Scientist: The target is a VRR-NUC domain-containing protein: MQNLSEHKHAILFANWLRENNYTFHHSPNETFTKFHNVRRKNTLEGVSKGFPDYCIILKRGSLLFIELKKERGKKGGLNGSKISPEQDNWISQLGNLDNVGAYFAHGFEEAKRIVMECENL

The starting minibinder is: MKLKFLDSNFSAILQALADIFRNNAGADDKEFEILLESLVDRGLDPREILVEVAEYLIARSKRRKKRS

Backbone model:
Amino acid sequence: MQNLSEHKHAILFANWLRENNYTFHHSPNETFTKFHNVRRKNTLEGVSKGFPDYCIILKRGSLLFIELKKERGKKGGLNGSKISPEQDNWISQLGNLDNVGAYFAHGFEEAKRIVMECENL
Amino acid sequence: MKLKFLDSNFSAILQALADIFRNNAGADDKEFEILLESLVDRGLDPREILVEVAEYLIARSKRRKKRS
């Protein structure tokens, strides 16, 4: 079952990026096809497991990766928000590169804030 | 090299990565272009290309830092 809240936040974030003239690429983790190269595709999906969904060129010229998560619940619990070991590893390693930022963002407002903060530095 | 099968947004991402590759790895643009040509020749889609470039850049950055 897909998280509909995360999908809505992804739409809002992409719209905001377009409205503010950001160049970005959204690489969803899936596009299941009925194609017959399943063995090769499964190998490549293993390598790409956990890679951040968004890659954004900041106006200052650096690169920002964002893994968008659903907004936290009003009661403050984890509420089904999960960070896999693969996601954590990708964020950590990408963030260690010069002129590259990588972050988890819980919801559209947090993603927007991260972009704005990275631009002001 | 021609990246005519990629959309303009993705091409811009790859150019930004080329700049970062040069700054992080100390490599010139030709090394990055050779990597990209290899990936495109293998028929990788945009996500696969981005993952492979990121892995290469991370590995090269670690090698450079270990030597210093």
């Amino acid at each position: 079952m897909q998280n509909l809240s995360e999908h809505k936040h992804a739409i809002l974030f992409a719209n905001w990026l377009r409205e503010n003239n950001y160049t970005f690429h959204h690489s969803p983790n899936e596009t299941f096809t009925k194609f017959h190269n399943v063995r090769r595709k499964n190998t490549l999906e293993g390598v790409s497991k956990g890679f951040p969904d968004y890659c954004i060129i900041l106006k200052r010229g650096s690169l920002l990766f964002i893994e968008l998560k659903k907004e936290r619940g009003k009661k403050g619990g984890l509420n089904g928000s999960k960070i896999s070991p693969e996601q954590d590893n990708w964020i950590s390693q990408l963030g260690n590169l010069d002129n590259v930022g990588a972050y988890f963002a819980h919801g559209f407002e947090e993603a927007k804030r991260i972009v704005m903060e990275c631009e002001n530095l | 090299m021609k990246l005519k099968f990629l959309d303009s947004n993705f091409s811009a991402i790859l150019q930004a990565l080329a700049d970062i590759f040069r700054n992080n790895a100390g490599a010139d643009d030709k090394e990055f272009e050779i990597l990209l040509e290899s990936l495109v020749d293998r028929g990788l889609d945009p996500r696969e290309i981005l993952v492979e470039v990121a892995e290469y850049l991370i590995a090269r950055s670690k090698r450079r830092k270990k030597r210093s």

Colleague: Every structure and outcome here reflects a computed view of the interface, not a measurement.

Scientist: What happens when the binder takes asparagine 24 to serine, leucine 50 to phenylalanine and leucine 57 to valine?

Colleague: It is predicted to bind worse than the start. In helix 1, Ser24 loses asparagine's packing and its hydrogen bond to the backbone of target Asp98, perhaps for lack of reach. In helix 3, Phe50 and Val57 still meet target Phe51 and Leu97, respectively.

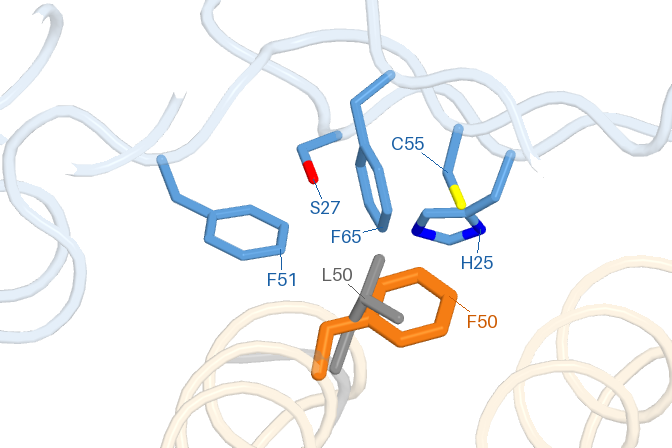
Leucine 50 to phenylalanine, with the old side chain gray, the new one orange, and target residues including Phe51 and Phe65 blue. Only one of the repeated predictions is pictured each time, with dashes for its possible hydrogen bonds; the text follows the consensus of the predictions, so the two can differ.

Scientist: And alanine 12 to glycine, isoleucine 13 to threonine and lysine 62 to proline?

Colleague: These are expected to hurt, so the start remains the current lead. Thr13 only grazes target Cys55 and Ile57, where isoleucine nestled, Pro62 loses the hydrogen bond to target Gln93, and the binder shifts. Glycine and proline may also destabilize their helices.

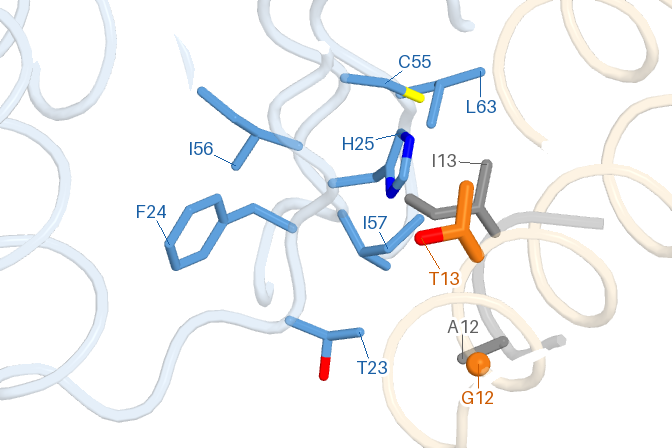
Isoleucine 13 to threonine and alanine 12 to glycine, beside target Cys55 and Ile57.

Scientist: What about leucine 6 to phenylalanine, valine 51 to alanine and alanine 54 to methionine?

Colleague: That candidate is a better predicted binder and becomes the current lead. In helix 3, Met54 keeps target Phe51 and trades Trp90 for Phe65 and Leu94, while Ala51 retains valine's partners. Loop residue Phe6 makes no lasting contact. Flexible methionine plausibly fills the hydrophobic patch more fully, though its effect isn't isolated.

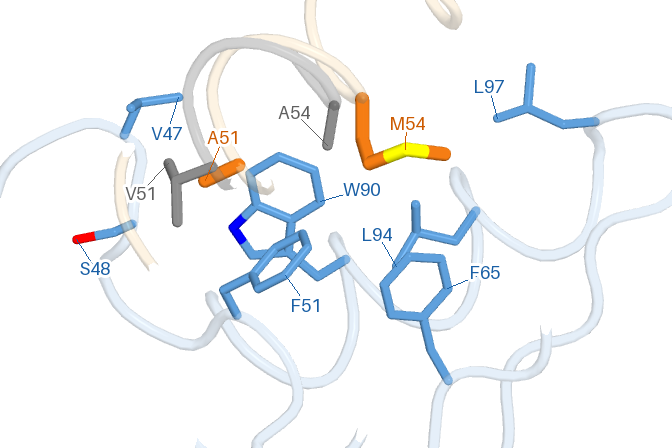
Valine 51 to alanine and alanine 54 to methionine, among target Phe51, Phe65, Trp90 and Leu94.

Scientist: Phenylalanine 10 to arginine, arginine 47 to glutamate and glutamate 48 to aspartate?

Colleague: Predicted binding is worse. Arg10 largely loses the packing against target His25. In helix 3, Glu47 forfeits salt bridges to target Glu30 and Asp53, which may now repel it, although binder Asp48 gains a hydrogen bond to target Ser48.

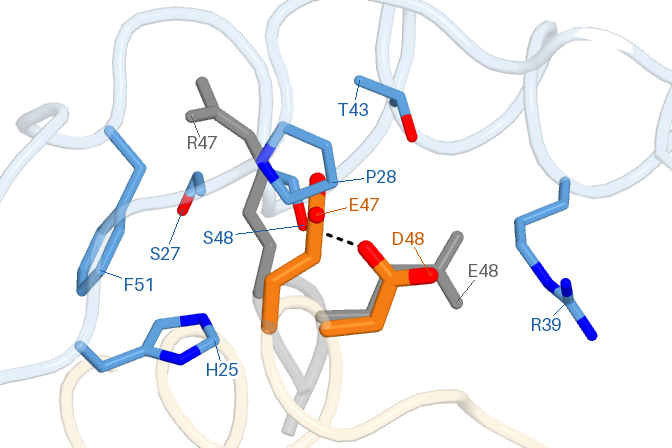
Arginine 47 to glutamate and glutamate 48 to aspartate, near target Ser27, Pro28 and Ser48.

Scientist: How about serine 38 to aspartate, arginine 42 to glutamine and arginine 47 to serine?

Colleague: Predicted binding is about the same, so the current lead stays. Ser47 also loses the salt bridges, but hydrogen bonds to target His25 and Ser27 may compensate. Loop residue Gln42 adds a backbone hydrogen bond to target Arg40, while Asp38 in helix 2 has no steady partner.

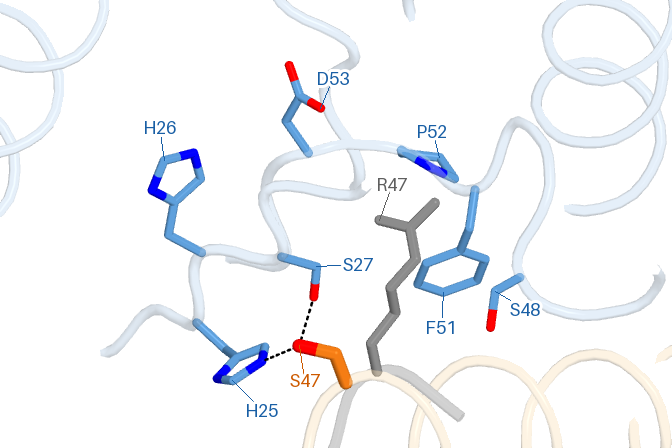
Arginine 47 to serine, beside target His25, Ser27 and Asp53.

Scientist: Aspartate 45 to asparagine, glutamate 52 to glutamine and leucine 57 to arginine?

Colleague: This is a far poorer predicted binder, with no reliable placement on the target. In the current lead, Glu52 rests on target Val47 and Leu57 on target Leu97. A charge at the leucine pairing could be costly, but there are no trustworthy new contacts to confirm that.

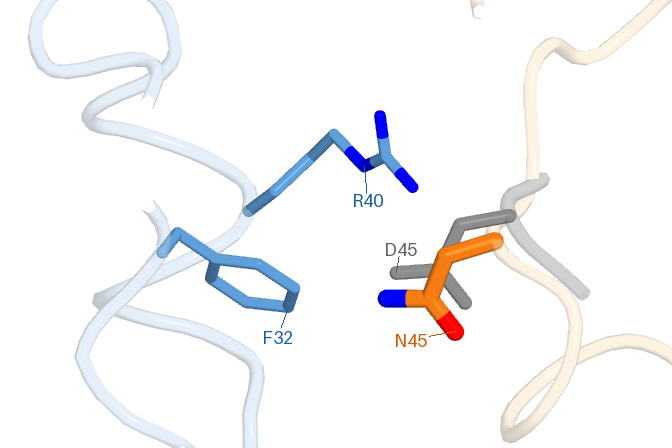
Aspartate 45 to asparagine, overlaid on the earlier pose near target Phe32 and Arg40.

Scientist: What of isoleucine 13 to glutamine, aspartate 45 to histidine and glutamate 48 to arginine?

Colleague: They are expected to hurt badly, and the binder's position becomes uncertain. Its Ile13 sits against target Phe24, His25, Cys55 and Ile57, whereas the other two positions hardly engage. Burying a polar amide there is a plausible cause.

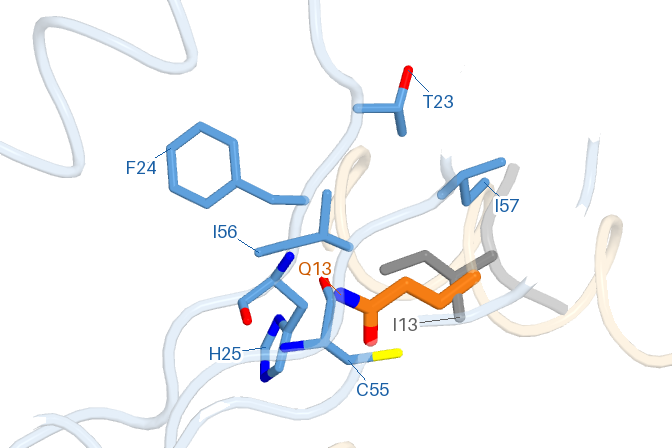
Isoleucine 13 to glutamine, overlaid on the earlier pose near target His25, Cys55 and Ile57.

Scientist: Alanine 16 to threonine, alanine 27 to valine and glutamate 55 to glutamine?

Colleague: This candidate is predicted to bind better and takes over as the current lead. Helix 1 position 16 switches from target Ile57 to Leu63, possibly suiting threonine's methyl group. Gln55 keeps target Val47, loop residue Val27 has no steady partner, and binder Asn9 gains a hydrogen bond to the backbone of target Phe24. These modest changes don't single out a cause.

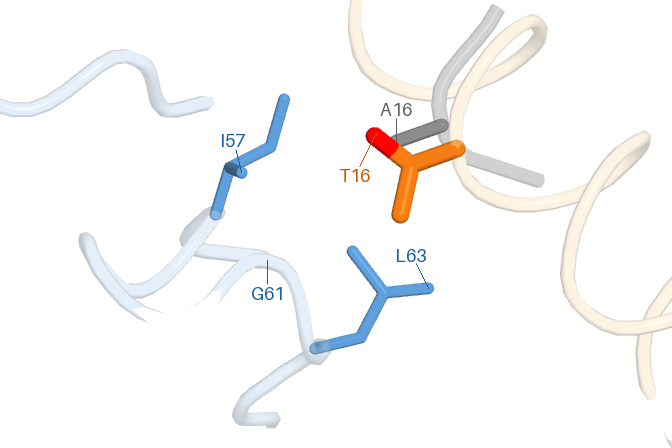
Alanine 16 to threonine, beside target Ile57, Gly61 and Leu63.

Scientist: And isoleucine 20 to alanine, leucine 44 to isoleucine and leucine 50 to glutamate?

Colleague: Predicted binding is far worse, and no dependable complex emerges. The current lead's Ile20 lies against target Leu63 and Asn99, and its Leu50 against target Phe51. Alanine probably leaves a gap, while glutamate would press a charge against an aromatic ring.

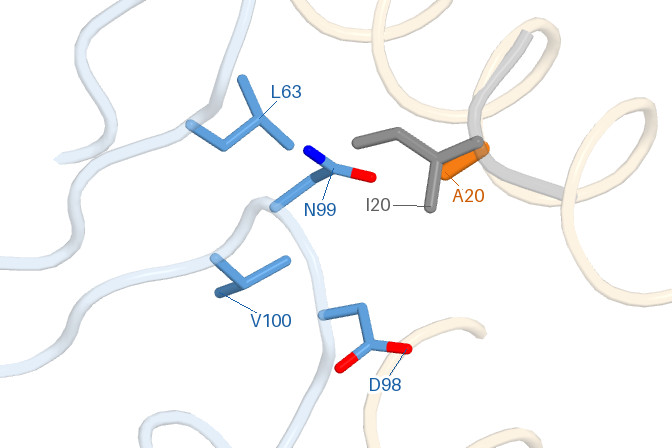
Isoleucine 20 to alanine, overlaid on the earlier pose near target Leu63 and Asn99.

Scientist: Isoleucine 13 to phenylalanine, arginine 47 to tryptophan and alanine 51 to leucine?

Colleague: Together they make a much poorer predicted binder. Phe13 and Trp47 spread across more of the target, but Leu51 loses target Trp90, and binder Leu17 and Pro46 lose target Leu63 and His25. The added bulk may keep the helices from seating closely.

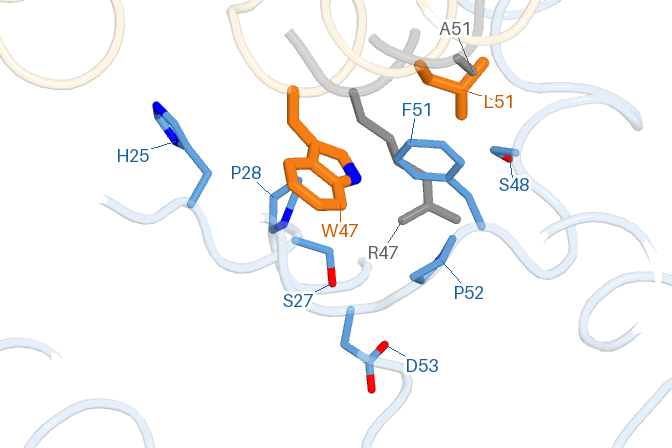
Arginine 47 to tryptophan and alanine 51 to leucine, near target His25, Ser27 and Phe51.

Scientist: What comes of asparagine 9 to threonine, arginine 47 to leucine and alanine 51 to arginine?

Colleague: The candidate is predicted to bind worse. Thr9 and Leu47 keep some packing but lose hydrogen bonds to the target backbone at Phe24, Ser48 and Phe51. Binder Arg51 loses target Val47 and Ser48, and its charge may sit poorly against target Phe51 and Trp90.

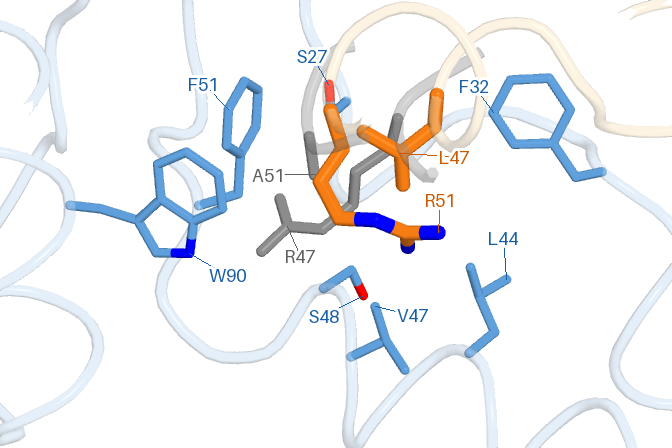
Arginine 47 to leucine and alanine 51 to arginine, near target Ser27, Phe51 and Trp90.

Scientist: Phenylalanine 10 to arginine, leucine 17 to glycine and glutamate 52 to arginine?

Colleague: These are expected to hurt greatly, leaving no credible bound arrangement. The original residues meet target His25, Leu63 and Val47, respectively. Glycine removes a hydrophobic side chain and may loosen helix 1, though either arginine could contribute.

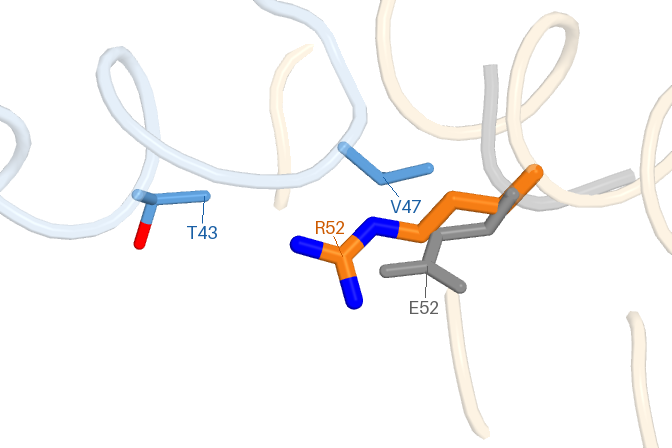
Glutamate 52 to arginine, overlaid on the earlier pose near target Thr43 and Val47.

Scientist: Then alanine 12 to threonine, leucine 17 to arginine and glutamate 52 to lysine?

Colleague: Again a far poorer predicted binder, which can't be placed reliably. Binder Ala12 only skims the target, so suspicion falls on the positive charges that would face hydrophobic target Leu63 and Val47.

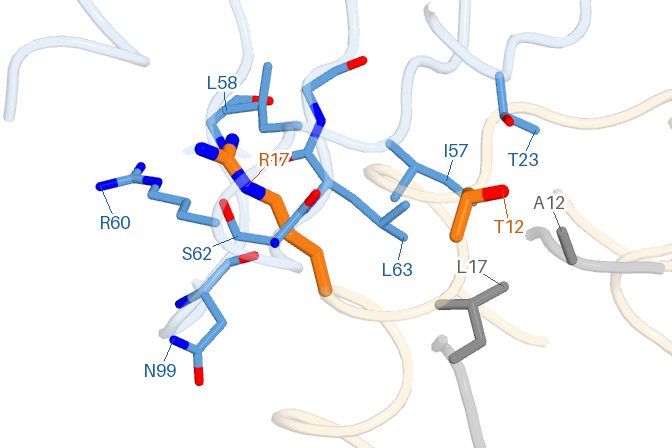
Alanine 12 to threonine and leucine 17 to arginine, overlaid on the earlier pose near target Ile57 and Leu63.

Scientist: Methionine 1 to serine, phenylalanine 10 to methionine and glutamate 52 to isoleucine?

Colleague: Those mutations are expected to help, and all join the current lead. Met10 keeps target His25, and Ile52 keeps target Val47, where a nonpolar side chain is plausibly the better match. Ser1 has no steady partner. Binder Ile13 also gains target Leu63, and binder Arg47 adds a hydrogen bond to target Ser48, so the credit may be shared.

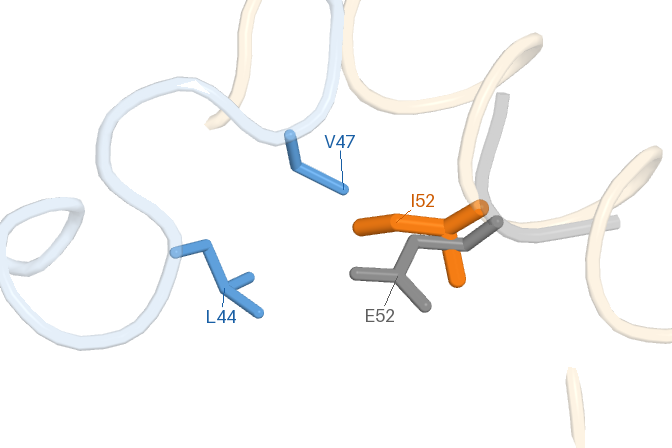
Glutamate 52 to isoleucine, beside target Leu44 and Val47.

Scientist: How do aspartate 41 to glutamate, aspartate 45 to tyrosine and leucine 57 to isoleucine fare?

Colleague: They give a poorer predicted binder. In the loop, Glu41 remains unengaged and Tyr45 just brushes target Thr31 and Val38. Ile57 keeps target Leu97, while binder Ile13 trades target Leu63 for Phe24. The contacts don't clearly explain the decline.

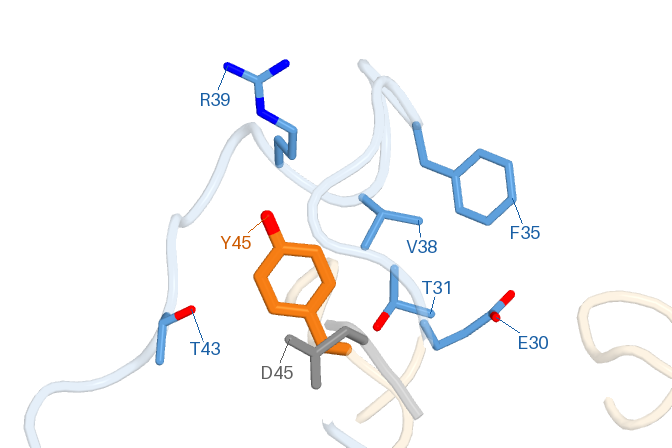
Aspartate 45 to tyrosine, near target Thr31 and Val38.

Scientist: Isoleucine 20 to valine, glutamine 55 to tyrosine and lysine 62 to arginine?

Colleague: This set is expected to hurt. Shorter Val20 loses firm contact with target Leu63 and Asn99, and Tyr55 moves from target Trp90 to Val47. Arg62 hydrogen bonds to target Gln93, apparently without making up the difference.

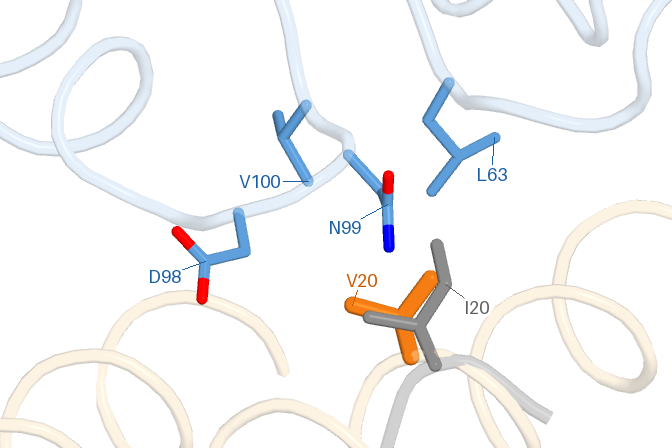
Isoleucine 20 to valine, beside target Leu63, Asn99 and Val100.

Scientist: Asparagine 9 to proline, arginine 47 to serine and valine 53 to leucine?

Colleague: Predicted binding holds level, and the current lead stays. Pro9 loses the hydrogen bond to target Phe24, and Leu53 makes no lasting contact. Ser47 exchanges hydrogen bonds with target Ser48 and Phe51 for ones with His25 and Ser27, perhaps an even trade.

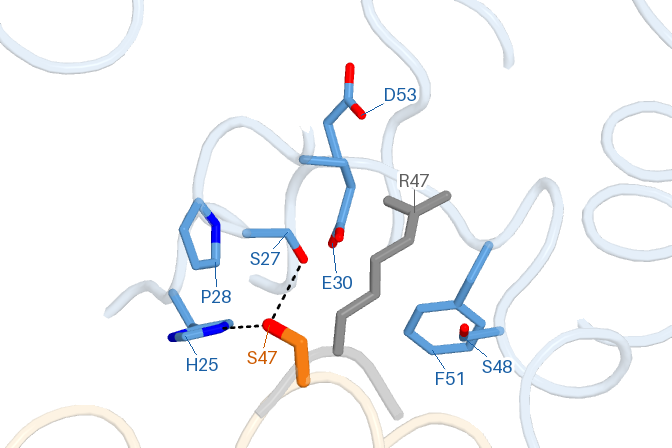
Arginine 47 to serine, near target His25, Ser27 and Ser48.

Scientist: What about asparagine 9 to proline, serine 38 to aspartate and arginine 67 to alanine?

Colleague: It is a comparable predicted binder and isn't carried forward. Pro9 only brushes target Thr23 and Phe24, again suggesting that asparagine's hydrogen bond is dispensable. Binder positions 38 and 67 lack steady contacts before and after.

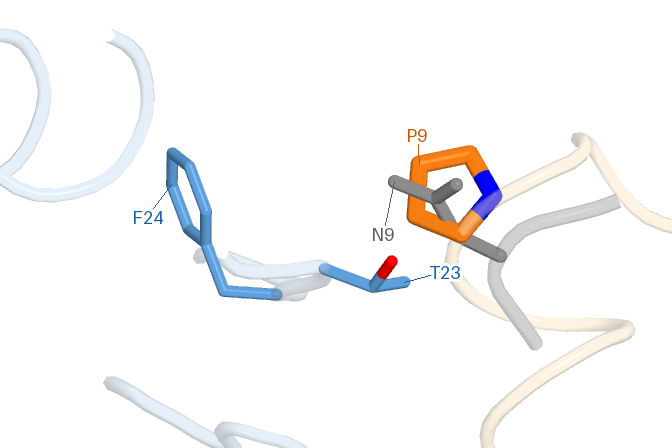
Asparagine 9 to proline, beside target Thr23 and Phe24.

Scientist: And arginine 42 to glutamine, arginine 47 to serine and arginine 63 to glutamate?

Colleague: They are expected to make little difference, so the current lead stands. Ser47 replaces arginine's network with a hydrogen bond to target His25, and Gln42 gains a backbone hydrogen bond to target Arg40, possibly offsetting the loss. Binder position 63 remains unengaged.

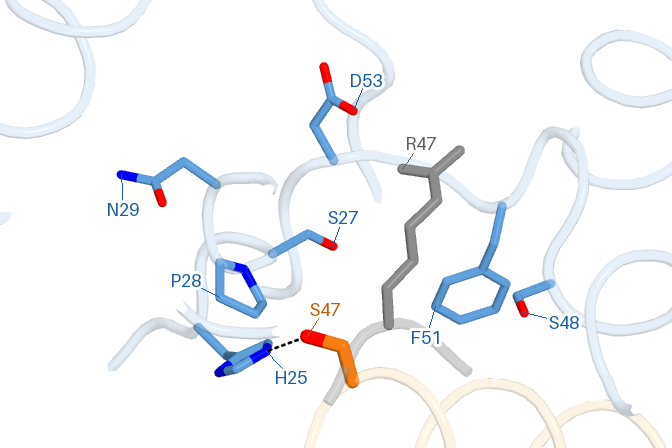
Arginine 47 to serine, among target His25, Ser48 and Phe51.

Scientist: Which candidate is best overall?

Colleague: The current lead, a far better predicted binder than the start. It carries Ser1, Phe6, Met10, Thr16, Val27, Ala51, Ile52, Met54 and Gln55: SKLKFFDSNMSAILQTLADIFRNNAGVDDKEFEILLESLVDRGLDPREILAIVMQYLIARSKRRKKRS

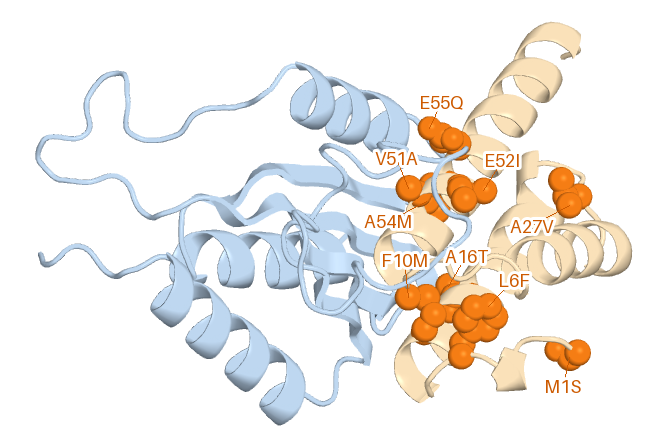
The final complex, with the target pale blue, the binder pale orange and side chains that differ from the start as orange spheres.

Scientist: So what does this target want from a binder?

Colleague: The predictions favor two helices with closely fitted hydrophobic faces. On helix 1, aliphatic Ile13, Leu17 and Ile20 cover the target strands around Cys55, Ile57 and Leu63, flanked by binder Met10 and Thr16. On helix 3, Leu50, small Ala51 and long, flexible Met54 gather around target Phe51, with methionine reaching target Phe65 and Leu94. Nonpolar Ile52 meets target Val47, while binder Leu57 and Ile58 cover target Leu97. At binder position 47, they favor a hydrogen bond donor, either arginine or serine.

They disfavor polar or charged side chains at binder positions 13, 17, 50 and 57, shrinking 17 or 20, adding bulk at 13 and 51, glutamate or large hydrophobic residues at 47, and positive charge at 10 or 52. Because the mutations come in groups, each of these preferences remains an inference.